# A nanobody against the UPF0102 protein D5S17_23030

A glycine flanked by two aspartates marks this site on the UPF0102 protein D5S17_23030 from Pseudonocardiaceae. It sits in an acidic loop, near strands and a helix that offer nonpolar side chains. All structures and binding effects here are computed rather than measured, and they may be mistaken.

Target sequence: MTTTATAELGTAGEQLATDHLTGHGMVILARNWRGRNGELDVIATDGDQLIVCEVKTRRAATVALPEDAVDDAKARRIRTLAQEWLDSHGLNACAVRYDIIAIIWPPDGTPQLRHIEEAF

Starting nanobody: EVQLQESGGGLVQAGGSLRLSCAASGSIVSSYLLGWYRQAPGKQREVVAVILRNGIIFYVDSVKGRFTISRDNAKNTVYLQMNSLKPEDTAVYYCNVREGRKYNREEWGKGTLVTVSS

Numbering runs sequentially along each chain rather than following an antibody scheme. At the start, binder Y32, L33, L52, R53 and R101 surround the target's D46–G47–D48 loop. Binder I56 lies against target A93 and C94, and binder F58 against L29, W85 and H89. The framework touches target V27 and hydrogen-bonds to S88 and H89.

## The acidic loop

With V50→A in CDR2 and R101→Q in CDR3, predicted affinity falls sharply. Binder R101 forms salt bridges with target D46 and D48, whereas neutral glutamine only grazes D46. Alanine gives up a faint contact with target L29, and binder Y32 loses its hold on G47 and D48. The lost charge pairing is the likeliest cause, though the two substitutions are not separated. The starting design stays.

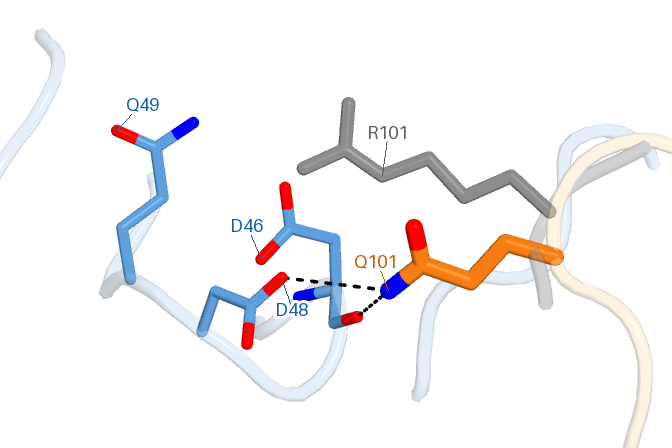
R101→Q beside target D46, D48 and Q49, with the old side chain gray, the new one orange and target residues blue. Throughout, dashed lines are the polar contacts of just the one model drawn; the discussion ignores those that don't recur across predictions.

L52→M in CDR2 and N104→P in CDR3 are together predicted to improve binding. Leucine contacts only target G47, while the longer methionine also reaches T45 and C94. Proline rests against target G25, which asparagine merely skims. Binder R53 gains a hydrogen bond to the D46 backbone and binder Y103 meets H24, although binder Y32 loses loop contacts. Broader packing plausibly explains the gain, and both substitutions are carried forward.

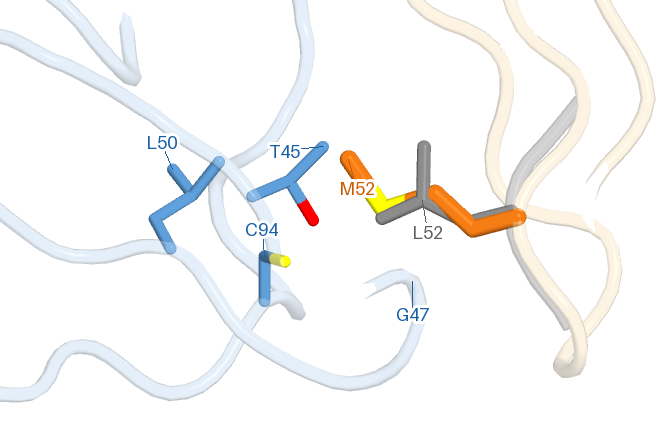
L52→M with target T45, G47, L50 and C94.

## The CDR2 face and the CDR3 edge

Pairing F58→V in CDR2 with Y103→Q in CDR3 leaves predicted affinity about the same. Valine keeps target L29 and W85 but no longer packs against H89, which now hydrogen-bonds to the backbone of binder Y59. Glutamine loses the tyrosine's contact with target H24. Gains elsewhere may offset these losses, and neither substitution is kept.

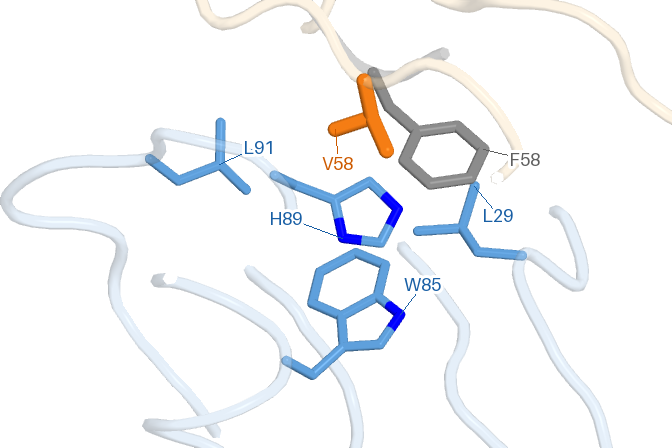
F58→V with target L29, W85, H89 and L91.

A design with M52→W and I56→M, both in CDR2, is level with the best design so far by the score. Tryptophan reaches target L29 and L91 and hydrogen-bonds to T45, but leaves C94. The new methionine adds target L91. However, binder R53 loses its hydrogen bonds to the backbone of D46 and G47, so the extra bulk appears to trade polar contacts for packing. The pair is set aside.

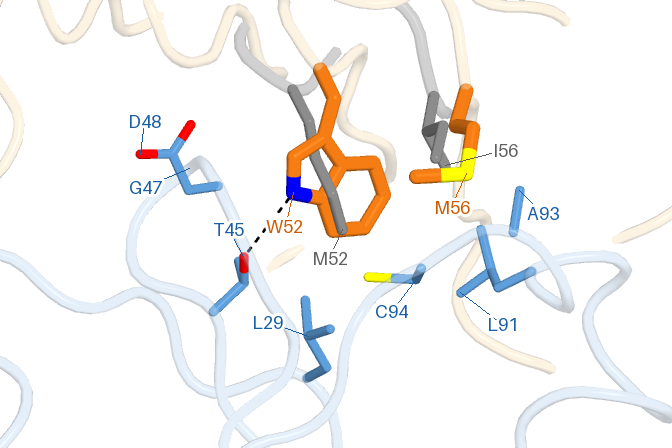
M52→W and I56→M with target L29, T45, G47, L91, A93 and C94.

In CDR3, R98→H and P104→Y make no clear difference to predicted binding. Histidine hydrogen-bonds to the backbone of target G25, which arginine only brushes, and tyrosine covers the same glycine as proline. Binder L33 gains packing, while binder R53 and Y103 each lose a contact. The exchange seems even and is not retained.

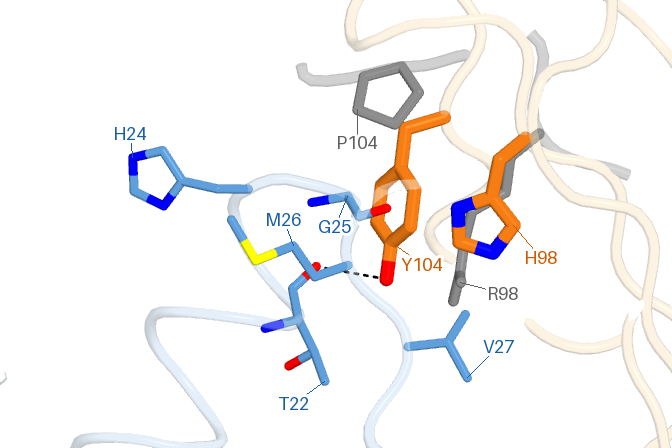
R98→H and P104→Y with target T22, H24, G25, M26 and V27.

After F58→W and Y59→S in CDR2, predicted affinity holds roughly steady. Tryptophan keeps the phenylalanine's partners and adds target L91, while position 59 hardly engages H89 with either side chain. Binder Y37 and I56 lose contact with V27 and A93, respectively. The patch seems to accept a larger ring without rewarding it, and the best design so far is unchanged.

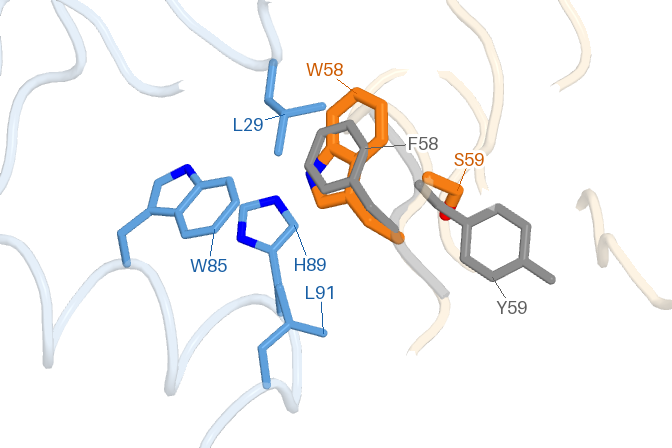
F58→W and Y59→S with target L29, W85, H89 and L91.

The CDR3 substitutions R98→M and P104→Q give a design that is about equal by the score. Methionine lies against target G25 and V27, and glutamine hydrogen-bonds to the G23 backbone. Binder R101 gains a salt bridge with D46, but binder R53 loses its bond to that residue's backbone and Y103 leaves target H24. This edge appears to tolerate varied chemistry. Neither substitution goes forward.

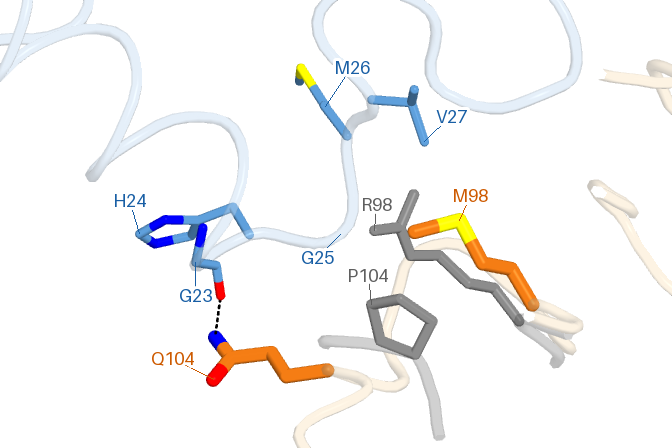
R98→M and P104→Q with target G23 through V27.

## Where CDR1 and CDR2 meet the target

L33→D in CDR1 with R98→G in CDR3 is predicted to impair binding severely. No reliable pose emerges, so the new contacts are unknown. Binder L33 sits against target G47, and an aspartate there would plausibly be repelled by D46 and D48. Glycine may also loosen CDR3. Both are discarded.

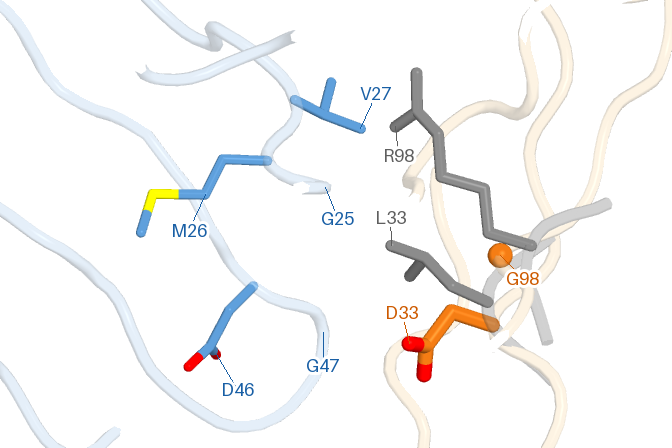
L33→D and R98→G with target G25, M26, V27, D46 and G47.

Combining L33→R in CDR1 with N54→W, I56→Y and F58→L in CDR2 yields a design far inferior by the score. The binder can no longer be placed with confidence. The old residues at 33, 56 and 58 all provide nonpolar packing, while N54 lightly touches target D48. Crowding or a buried charge could be responsible, but no single substitution can be blamed, and none is kept.

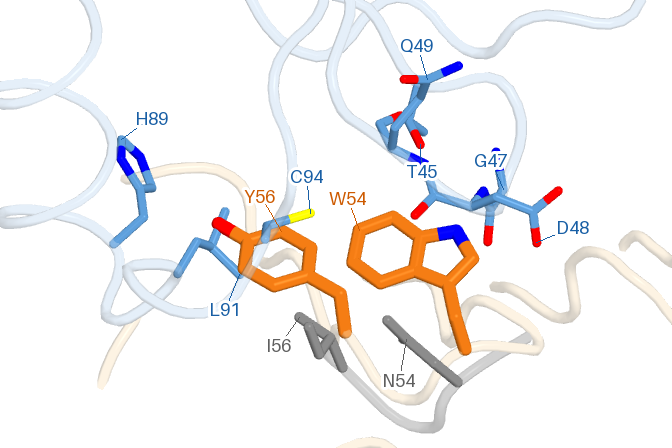
N54→W and I56→Y laid onto the earlier design's pose, with target G47, D48, Q49, H89, L91 and C94.

With L33→I in CDR1, R53→I and I56→F in CDR2, and K102→R in CDR3, predicted affinity rises. Binder I33 touches target V27 as well as G47, and the F56 ring adds L91 to A93 and C94. Position 53 gives up its salt bridge with target D48 and its hydrogen bond to D46, but keeps its backbone bond to G47. Next door, binder N54 gains hydrogen bonds to the backbone of G47 and D48. Position 102 has no stable target contact before or after.

Fuller nonpolar packing and backbone pairing seem to outweigh the lost salt bridge, though the credit belongs to the group. All four substitutions enter the best design so far.

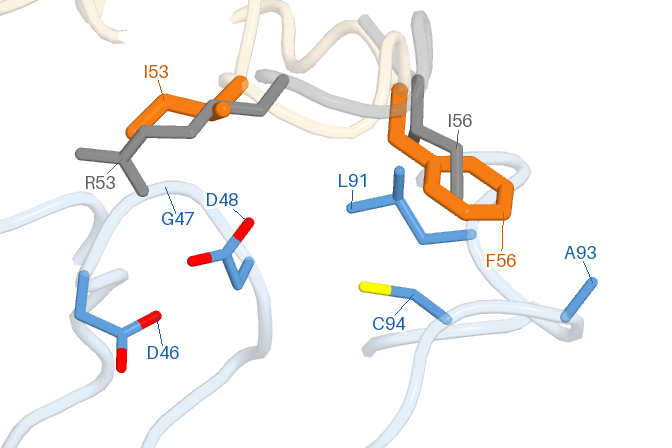
R53→I and I56→F with target D46, G47, D48, L91, A93 and C94.

The set of I33→N, M52→N, R98→Q and G100→Q, spanning all three CDRs, is predicted to impair binding. The binder adopts a different pose. Binder M52 packs against target T45, G47, Q49 and L50, whereas N52 only skims G25 and V27. Binder N33 and Q98 hydrogen-bond to the backbone of M26 and I28, respectively, and Q100 meets target T22. These contacts apparently cannot replace the lost nonpolar packing, and the set is dropped.

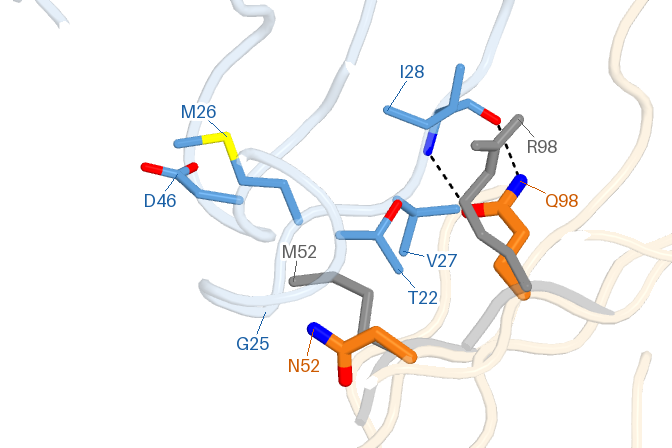
R98→Q and M52→N with the old binder laid onto the new pose, near target T22, G25, V27 and I28.

When I33→R in CDR1 accompanies F56→Y in CDR2, predicted affinity falls steeply. There is no dependable pose to inspect. Arginine might seem suited to an acidic loop, but binder I33 faces V27 and G47, where a long, charged side chain may not fit. The tyrosine hydroxyl could also be unwelcome near target L91, A93 and C94. The binder keeps I33 and F56.

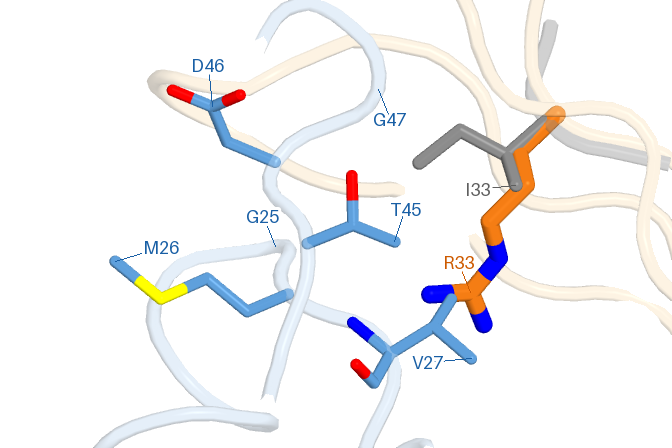
I33→R laid onto the earlier design's pose, with target V27, T45, D46 and G47.

## The helix-side patch

F58→Y in CDR2 and R98→K in CDR3 are predicted to leave binding essentially unchanged. Tyrosine preserves the ring's contacts, adds target L91 and hydrogen-bonds to the L29 backbone. Lysine keeps the arginine's contacts with target T22 and G25 and adds M26, while binder P104 loses G25. The new hydrogen bonds may only repay the cost of displacing water. Neither substitution is adopted.

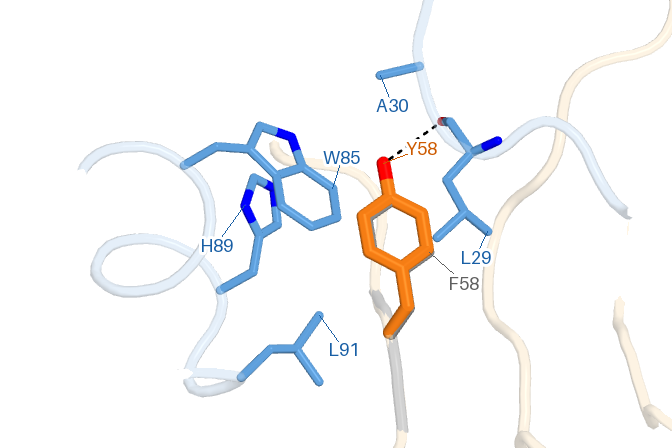
F58→Y with target L29, A30, W85, H89 and L91.

A design carrying F56→Y, I57→V and F58→L in CDR2, plus R98→N in CDR3, is far inferior by the score. The three CDR2 positions keep their target partners. Asparagine moves to target V27, giving up the arginine's contacts with T22 and G25, and binder D61 loses its hydrogen bond to H89. Yet new interactions appear, including a salt bridge from binder R102 to E117, so the contacts do not explain a drop this large. The design is set aside.

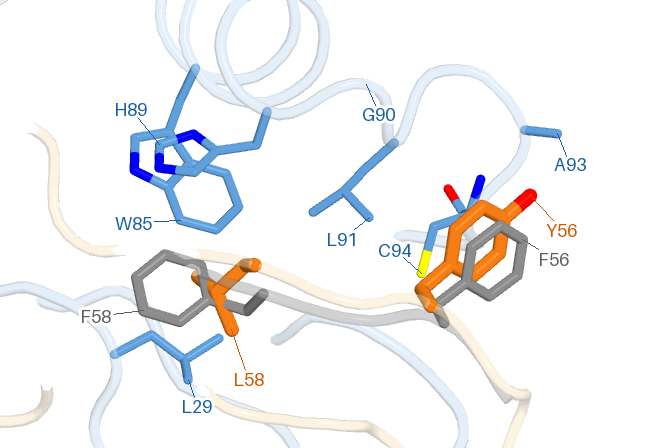
F58→L and F56→Y with target L29, W85, H89, L91, A93 and C94.

## CDR2 around the loop glycine

With M52→F in CDR2 and P104→S in CDR3, the design is superior by the score. Phenylalanine keeps target T45 and G47 and exchanges Q49 and L50 for L29 and C94. Serine contacts target G23 instead of H24 and G25. Binder R101 gains a backbone hydrogen bond with D46 and packing against D48, though binder R102 comes near the like charge of target R97. The ring may help by linking the loop to the nonpolar patch, but its effect is not isolated from the serine's. Both are carried forward.

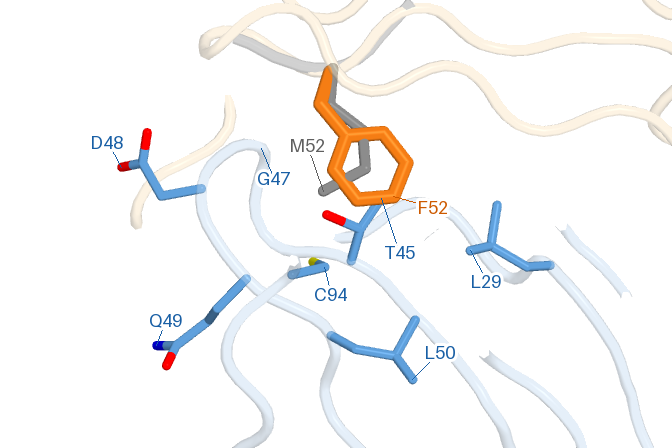
M52→F with target L29, T45, G47, Q49, L50 and C94.

I53→Y and N54→W, neighbours in CDR2, are predicted to impair binding greatly. Both old residues pair their backbones with that of target G47, and both pairings disappear. Tyrosine instead hydrogen-bonds to target D48, while tryptophan bonds to the G47 backbone and touches L91. Binder F52 also loses L29 and C94. The large rings probably push CDR2 out of register, and neither is kept.

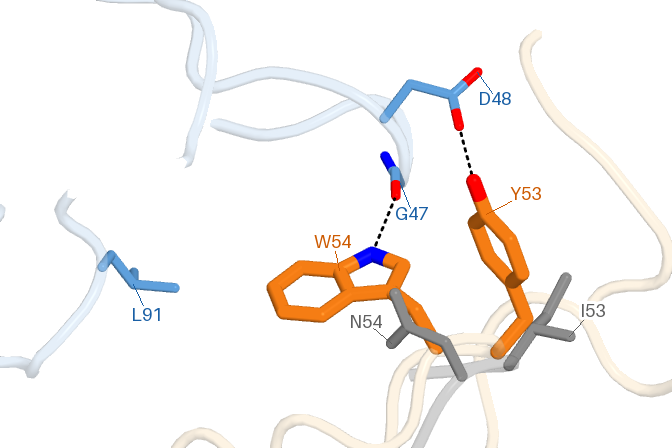
I53→Y and N54→W with the old binder laid onto the new pose, near target G47, D48 and L91.

## The whole interface

The best design overall carries L33→I, L52→F, R53→I, I56→F, K102→R and N104→S. It is far superior to the start by the score, and its interface is modelled with confidence.

Final nanobody: EVQLQESGGGLVQAGGSLRLSCAASGSIVSSYILGWYRQAPGKQREVVAVIFINGFIFYVDSVKGRFTISRDNAKNTVYLQMNSLKPEDTAVYYCNVREGRRYSREEWGKGTLVTVSS

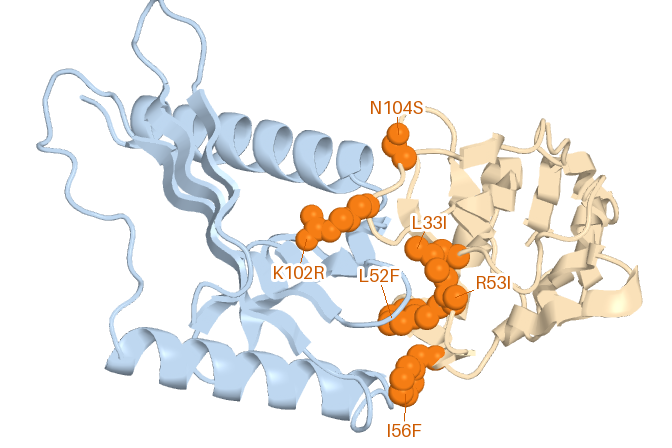
The whole final complex, with the target pale blue, the binder pale orange and side chains that differ from the start as orange spheres.

The predictions favor a nonpolar core around target G47 and the neighbouring patch. Binder position 33 suits an aliphatic side chain against V27 and G47. Phenylalanines at 52, 56 and 58 together cover target L29, T45, W85, H89, L91, A93 and C94. Position 58 also tolerates valine, tyrosine and tryptophan in the combinations tried.

They also favor backbone pairing between binder I53 and N54 and target G47, with arginine at 101 to meet the acidic loop. In the final model, binder R102 forms a salt bridge with E117, and framework D61 and K64 hydrogen-bond to target H89 and S88. Positions 98 and 104 look more permissive, though designs with glycine, asparagine or glutamine at 98 are all inferior by the score.

The choices to avoid, all inferred from combined substitutions, are charged or polar residues at 33, a small polar residue at 52, large rings at both 53 and 54, and loss of the positive charge at 101. Tyrosine at 56 and leucine at 58 also warrant caution, since they appear only in designs with much lower predicted affinity.